# Designing a minibinder for an SP-RING-type domain

A protein surface that mixes hydrophobic and polar groups poses a double problem. A binder must shield the nonpolar side chains from water without burying charges or backbone amides that lack partners. The target here, a metazoan SP-RING-type domain-containing protein, presented such a site, with leucines, a valine and a tryptophan set among glutamines and acidic residues on helices and loops.

Target sequence: KRWFQSNNDDSIQQTGILVSLKCPITFKRIQLPARGADCKHIQCFDLQSYLQLNCDRGTWRCPVCNNSAQLEGLEVDQYIWGILSGVNNNKMEVEEITIDPSANWKAHSRETDEEASLSSF

Starting 89-residue minibinder: QKKKIIIIIIKLYKKRKGKNIFKLIVADEDDEDGRGRLTASEYSSREEAERASSRRRRRALRRGGRIIKRKKFKNPNIEMEIIIIINEN

Predicted complex (target, then binder):
Amino acid sequence: KRWFQSNNDDSIQQTGILVSLKCPITFKRIQLPARGADCKHIQCFDLQSYLQLNCDRGTWRCPVCNNSAQLEGLEVDQYIWGILSGVNNNKMEVEEITIDPSANWKAHSRETDEEASLSSF
Amino acid sequence: QKKKIIIIIIKLYKKRKGKNIFKLIVADEDDEDGRGRLTASEYSSREEAERASSRRRRRALRRGGRIIKRKKFKNPNIEMEIIIIINEN
């Protein structure tokens, strides 16, 4: 996937990207992850929540980047959807994940990361 | 990896100051762009939209699909239903 790379920037490409599994509209678990076609971020919003927000008199702007995200042209992210399905099927309490440049992912644990760092002393 | 979305069908029926709008928004795996992009079609009646939705659902089921989500949302001005059909294994 191209969301990790920028041909004009070589400074911050080797670590994973932190992605929330919560919708930026409702702050609840994303059910069907979507983005606008012009969005340049991995973060998704929940499709049903977006439709409910915009279907009457919405401006149809992405809640993450504020780019135009018109109804025709929205894209469902099957990669994130697969992750969400797995998280839900295994009843995992994961709110954030890390995705590396090879499209591998792992659950993000802020407390575990902090404890691991301390115990390395 | 063992699951893949075949089709997402969104029925969006909207009432707007004396006018009824019947839209079907679809992302179909068979679309040529392959990006899973939603495209919209508007119909002159609820019955026509329902027939188009049923036709797409039946086609996906014949391709081995299985419905995993069928969720409705309704308020006085808006009726929406989301249907997701996937292929497992």

All structures and binding outcomes here were computed predictions, with no affinity measurements behind them. Each mutant was made from, and compared with, the best design so far, called the template. Mutations always refer to the binder.

## 1. I78M

I78M was expected to reduce affinity and was dropped. On binder strand 5, I78 had rested against target C55. The mutant could not be placed reliably on the target, so its contacts offered no explanation.

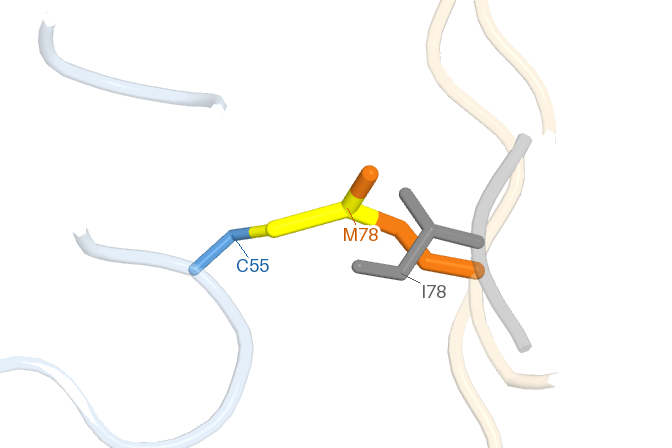
I78M near target C55, with the old side chain gray, the new one orange and target residues blue. These views use one predicted model apiece and draw its polar contacts as dashes; the text goes by what most predictions agree on, which may be fewer bonds.

## 2. L38A

L38A was expected to reduce affinity sharply and was discarded. Binder loop residue L38 had nestled against target L47 and L74 while hydrogen bonding, backbone to backbone, with G73 and L74. No dependable binding mode emerged for the mutant. Alanine retains those backbone groups, so the missing hydrophobic bulk was the likely cause.

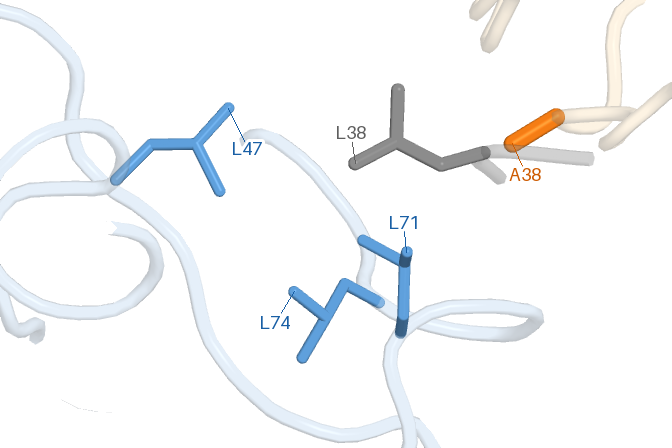
L38A, laid onto the earlier design's pose, with target L47, L71 and L74.

## 3. I5Q

Predicted affinity fell with I5Q, and the template stood. On binder strand 1, I5 had lain against target Q78 and W81, with a backbone hydrogen bond to Q78. The mutant's placement was uncertain, but a polar amide plausibly suited the tryptophan surface less well than a hydrocarbon did.

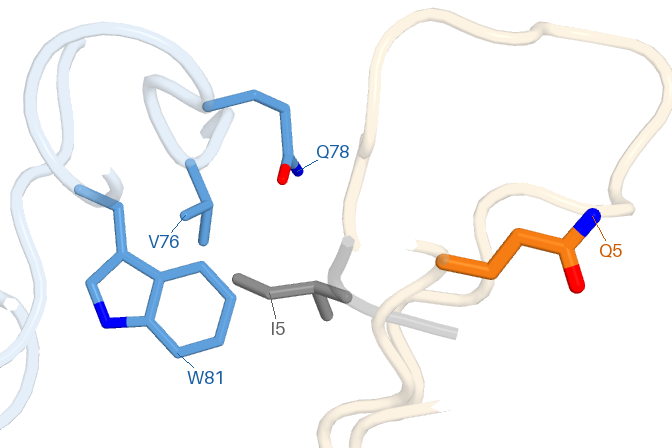
I5Q with target V76, Q78 and W81.

## 4. A40G

A40G was expected to enhance affinity, and this mutant became the template. On binder strand 3, alanine and glycine alike only grazed target E72. Elsewhere, binder R16 gained a hydrogen bond to the backbone of target D56. Removing the methyl group may have let the binder settle differently, although the local contacts did not explain the gain.

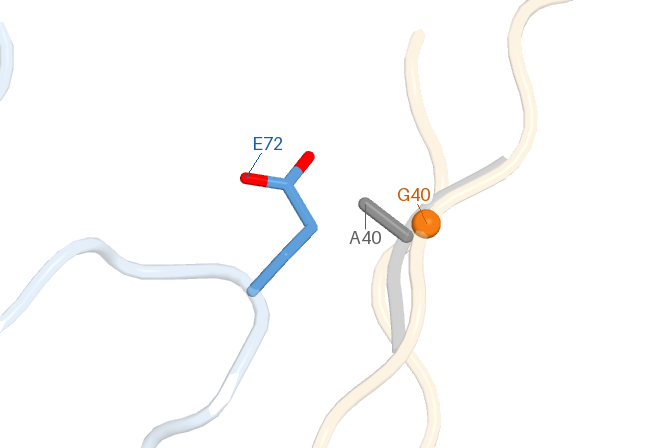
A40G beside target E72.

## 5. R37A

A large reduction in affinity was predicted for R37A, which was rejected. Binder loop residue R37 had leaned on target G73 and E75, forming a salt bridge with the latter. Alanine merely brushed target L74 and E75. Losing both the charge and the long side chain probably accounted for the cost.

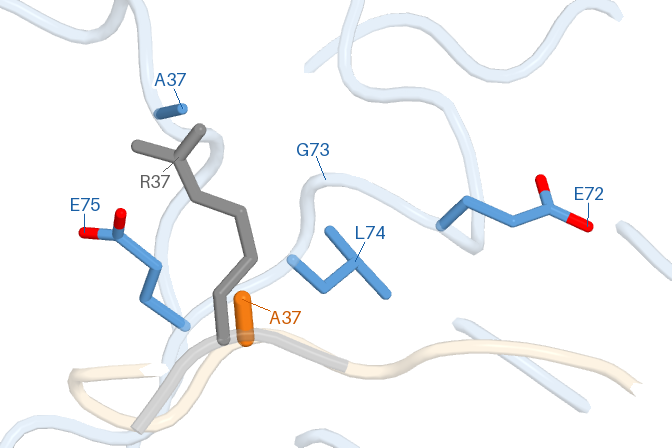
Binder mutation R37A with the target's own A37, E72, G73, L74 and E75.

## 6. I82A

I82A was expected to reduce affinity greatly, so isoleucine stayed. In the template, I82 on binder strand 5 fitted against the target's helical Q48 and L51. The mutant yielded no trustworthy complex. A methyl group was presumably too small to cover this helix face.

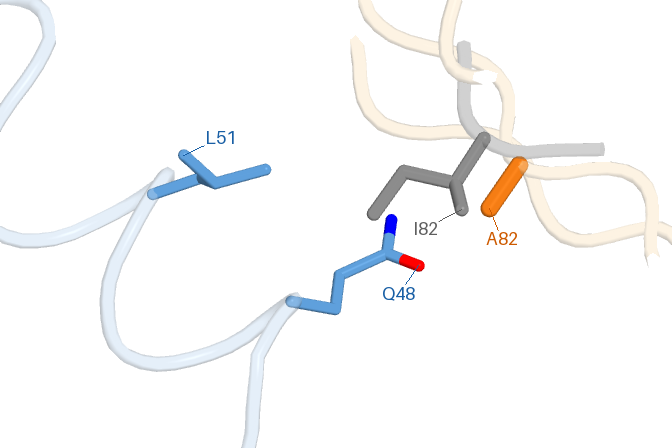
I82A with target Q48 and L51.

## 7. I5L

I5L lowered the expected affinity and was not kept. Leucine still met target W81 but lost isoleucine's packing and backbone hydrogen bond with Q78. Binder K3 also lost contact with target W81, and binder K71 with target Q48. Together with I5Q, this suggested that isoleucine's β-branched shape mattered as well as its hydrophobicity.

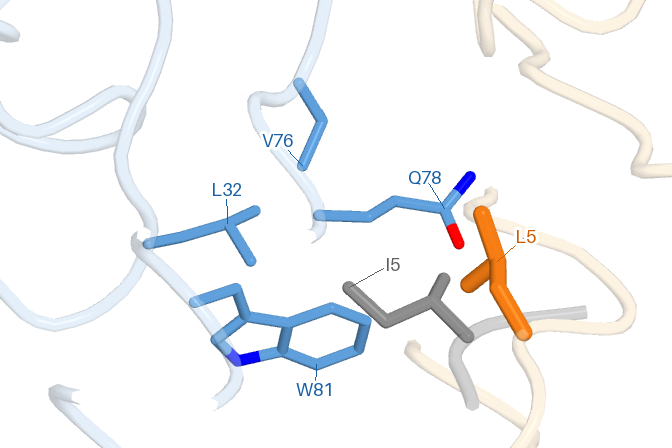
I5L among target L32, V76, Q78 and W81.

## 8. I82Q

I82Q was expected to reduce affinity and was set aside. Where isoleucine had fitted against target Q48 and L51, glutamine only skimmed them, along with L32 and L47. The bond from binder R16 to target D56 also disappeared. The penalty was smaller than with alanine, suggesting that both bulk and nonpolar character counted.

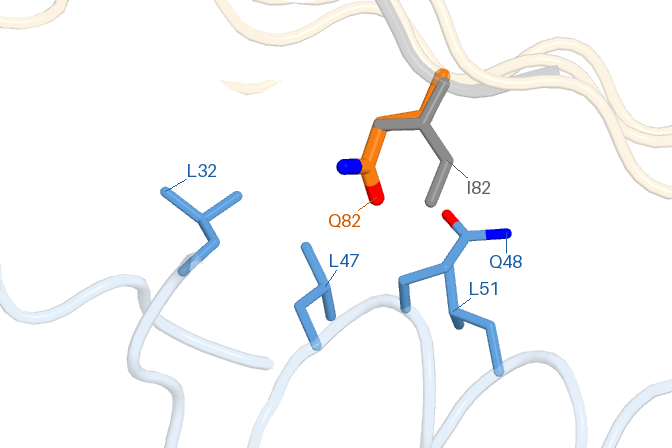
I82Q with target L32, L47, Q48 and L51.

## 9. I25Y

Enhanced affinity was predicted for I25Y, which joined A40G in the template. On binder strand 2, either side chain lay against target L71. In the mutant, binder L38 also reached that leucine, and binder G40 gained a backbone hydrogen bond to target E72, although binder K23 lost its salt bridge to that glutamate. The broad ring may have improved the fit around this target loop.

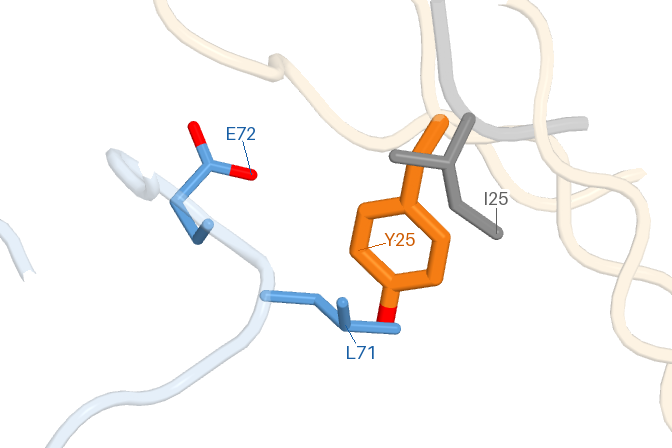
I25Y beside target L71 and E72.

## 10. L12Y

L12Y left predicted affinity about the same and was not adopted. On binder strand 1, L12 had scarcely reached target C55 and L71, whereas tyrosine hydrogen bonded to the C55 backbone. Binder Y25 gained contact with target E72, and binder N75 a hydrogen bond to target D56. Such bonds may only have repaid the cost of displacing water.

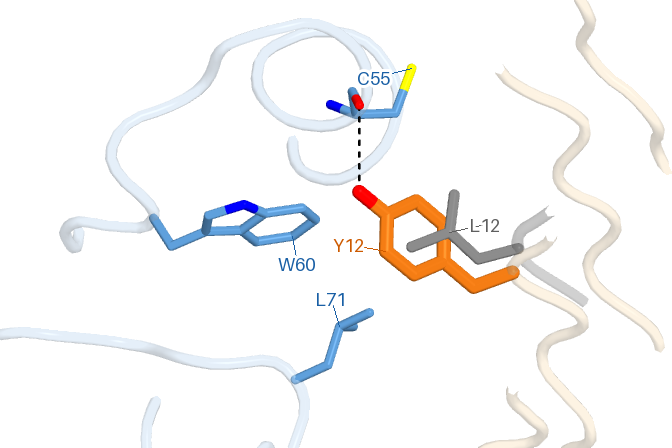
L12Y with target C55, W60 and L71.

## 11. I78M

On the current template, I78M was expected to have little effect on affinity, and isoleucine remained. Methionine kept the contact with target C55 but not D56. Binder Y25 met target E72, while binder I5 lost its backbone bond to target Q78. The contrast with mutant 1 suggested that a mutation's effect depended on its background.

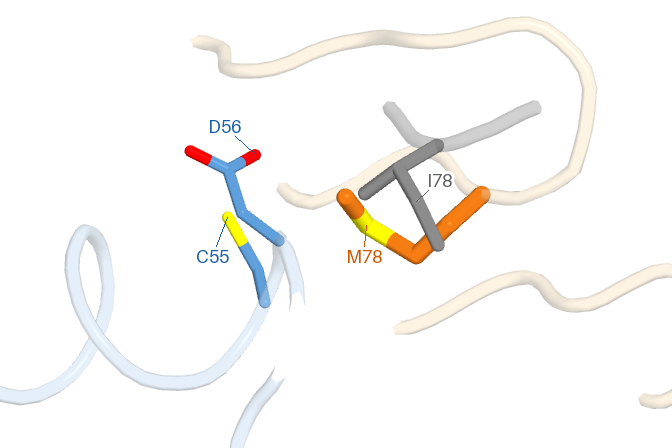
I78M beside target C55 and D56.

## 12. F73S

Expected affinity hardly moved with F73S, so the template was retained. On binder strand 4, F73 had covered target Q52, which serine only just reached. Binder I10 gained contact with target L47. The ring appeared dispensable, or its loss was offset elsewhere.

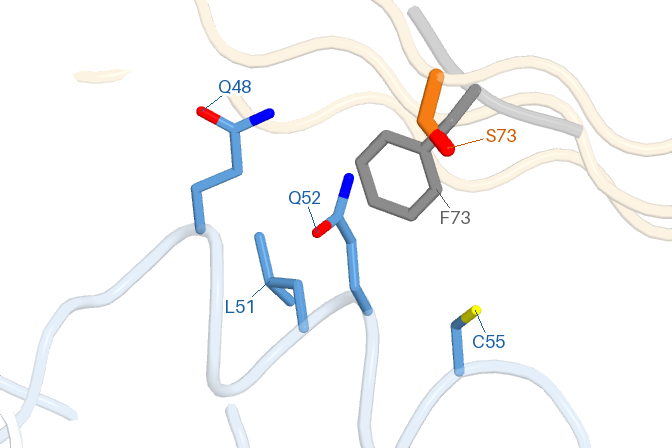
F73S with target Q48, L51, Q52 and C55.

## 13. G36L

G36L was expected to enhance affinity and was carried forward with A40G/I25Y. In the template, binder loop residue G36 had only glancing contact with target L74, E75 and V76. Leucine settled against target V76 and Q78 and restored a backbone-to-backbone hydrogen bond with V76 seen in the starting design. It probably both buried more surface and steadied the loop.

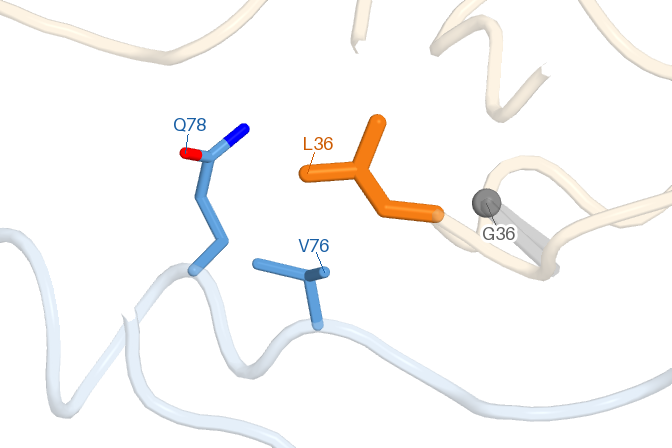
G36L with target V76 and Q78.

## 14. F73Q

F73Q was predicted to be neutral for affinity and was not retained. Glutamine replaced the ring's packing against target Q52 with a hydrogen bond. Binder I10 reached target L47, and binder K14 bonded to the backbone of target C55. As with serine, the position seemed to accept polar chemistry.

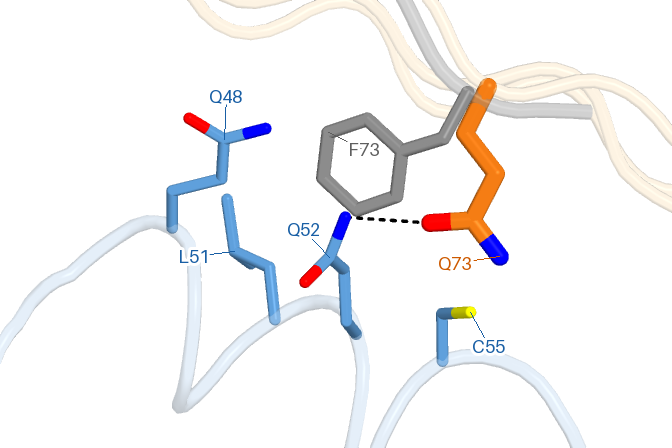
F73Q with target Q48, L51, Q52 and C55.

## 15. I8L

No appreciable change in affinity was expected from I8L, and the template stood. On binder strand 1, both isomers sat against target L32 and V76, although binder I5 lost its packing against target Q78. Branching apparently mattered less here than at position 5.

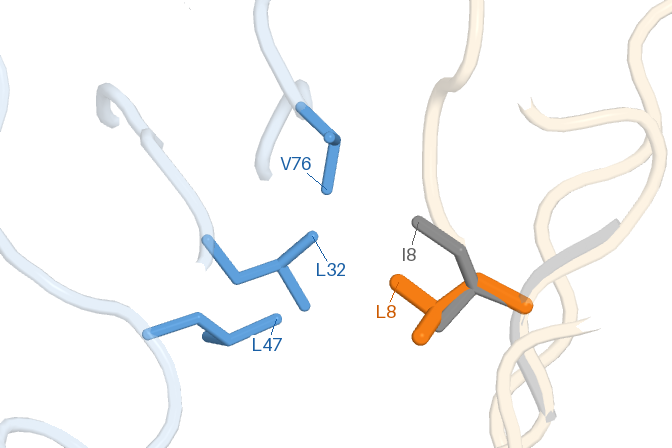
I8L among target L32, L47 and V76.

## 16. K14R

K14R was expected to leave affinity essentially unchanged and was passed over. On binder strand 1, both lysine and arginine made only faint contact with target C55. The exchange preserved the charge and found no new partner.

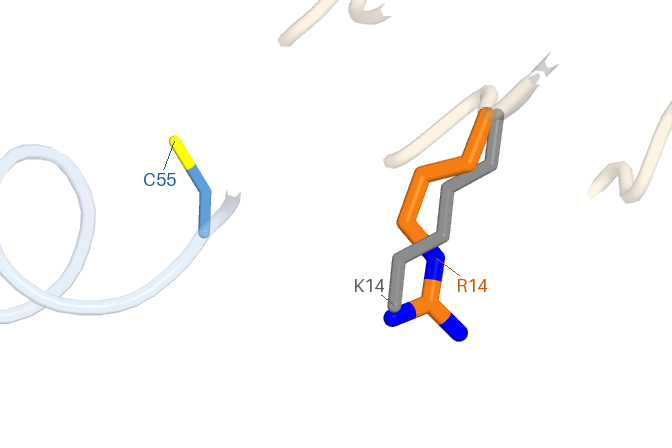
K14R near target C55.

## 17. N75F

With N75F, predicted affinity stayed level, so asparagine was kept. On binder strand 4, N75 had grazed target D56. Phenylalanine lay against both C55 and D56, but binder I78 lost its contact with that cysteine. One contact seemed simply to replace another.

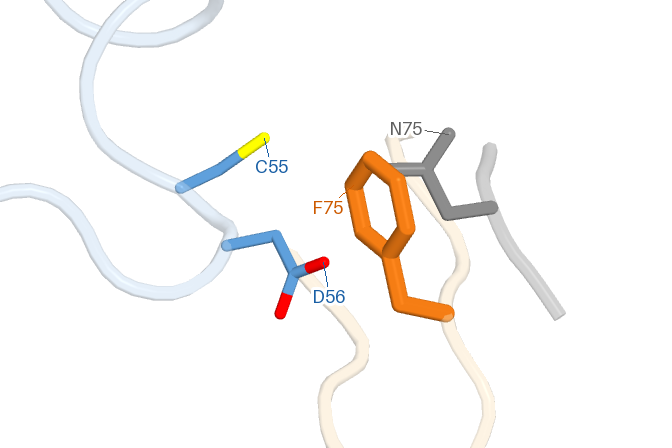
N75F with target C55 and D56.

## 18. Y25F

Y25F made little difference to expected affinity, and tyrosine stayed. Phenylalanine preserved the contact with target L71. Binder I10 gained packing against target L47, while binder I5 lost it against target Q78. The tyrosine hydroxyl therefore appeared unnecessary.

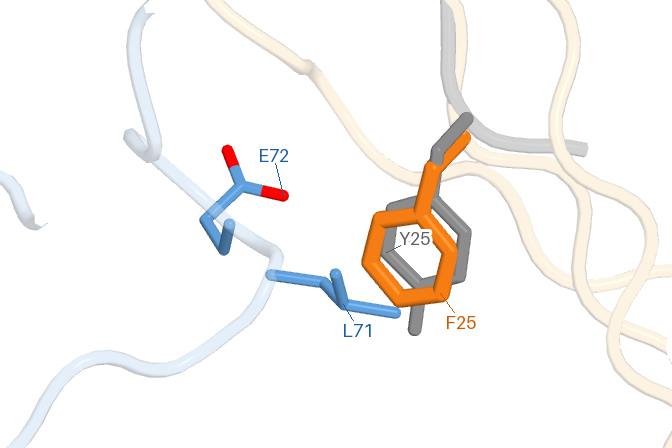
Y25F beside target L71 and E72.

## 19. Y25I

The reversion Y25I was expected to reduce affinity and was rejected. Isoleucine still met target L71, but binder L38 shifted from that residue to target L47, and binder I82 lost contact with target L51. A new bond from binder K14 to the backbone of target C55 did not compensate. With mutants 9 and 18, this pointed to the aromatic ring as the useful feature.

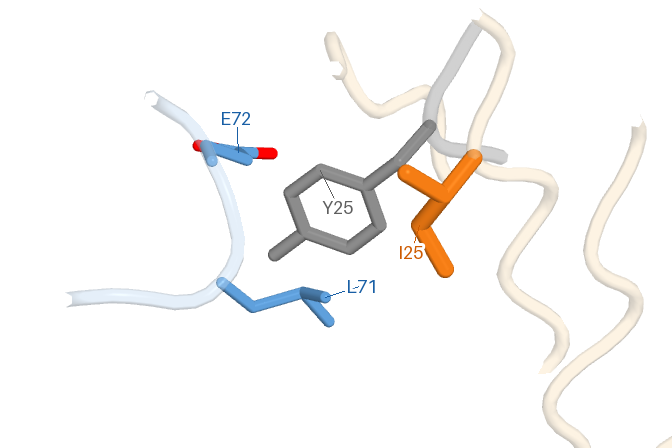
Y25I beside target L71 and E72.

## The final design and the target's preferences

The best design was I25Y/G36L/A40G. Its interface was modelled with confidence, and its predicted affinity was far higher than that of the starting design.

Final sequence: QKKKIIIIIIKLYKKRKGKNIFKLYVADEDDEDGRLRLTGSEYSSREEAERASSRRRRRALRRGGRIIKRKKFKNPNIEMEIIIIINEN

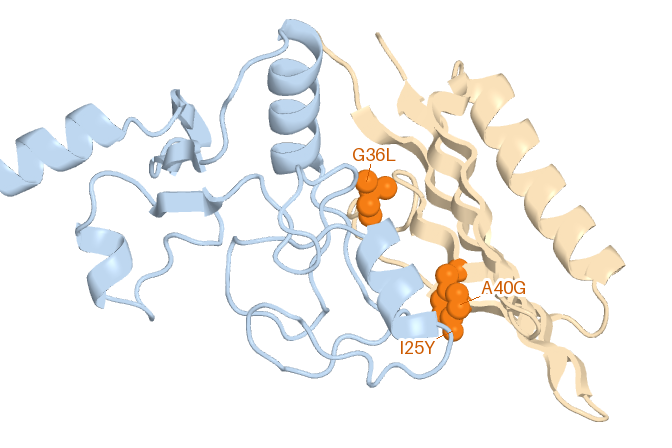
The final complex, with the target pale blue, the binder pale orange and the side chains changed by I25Y/G36L/A40G as orange spheres.

The predictions favored a binder loop that paired its backbone with target G73, L74 and V76, supported by leucines at binder positions 36 and 38. Between them, arginine was strongly preferred to alanine at 37, although in the final complex binder R35 supplied the salt bridge to target E75. Nearby, they favored an aromatic ring at binder position 25, against target L71, and glycine at 40, beside target E72.

Against the target's helices, the predictions favored isoleucine at binder position 5, facing target Q78 and W81, and at 82, facing target Q48 and L51. Binder position 8 accepted either isoleucine or leucine, while the changes tried at 12, 14, 73, 75 and 78 brought no gain. The changes to avoid, by these predictions, were above all alanine at binder positions 37, 38 or 82, followed by glutamine at 5 or 82, leucine at 5 and loss of the ring at 25.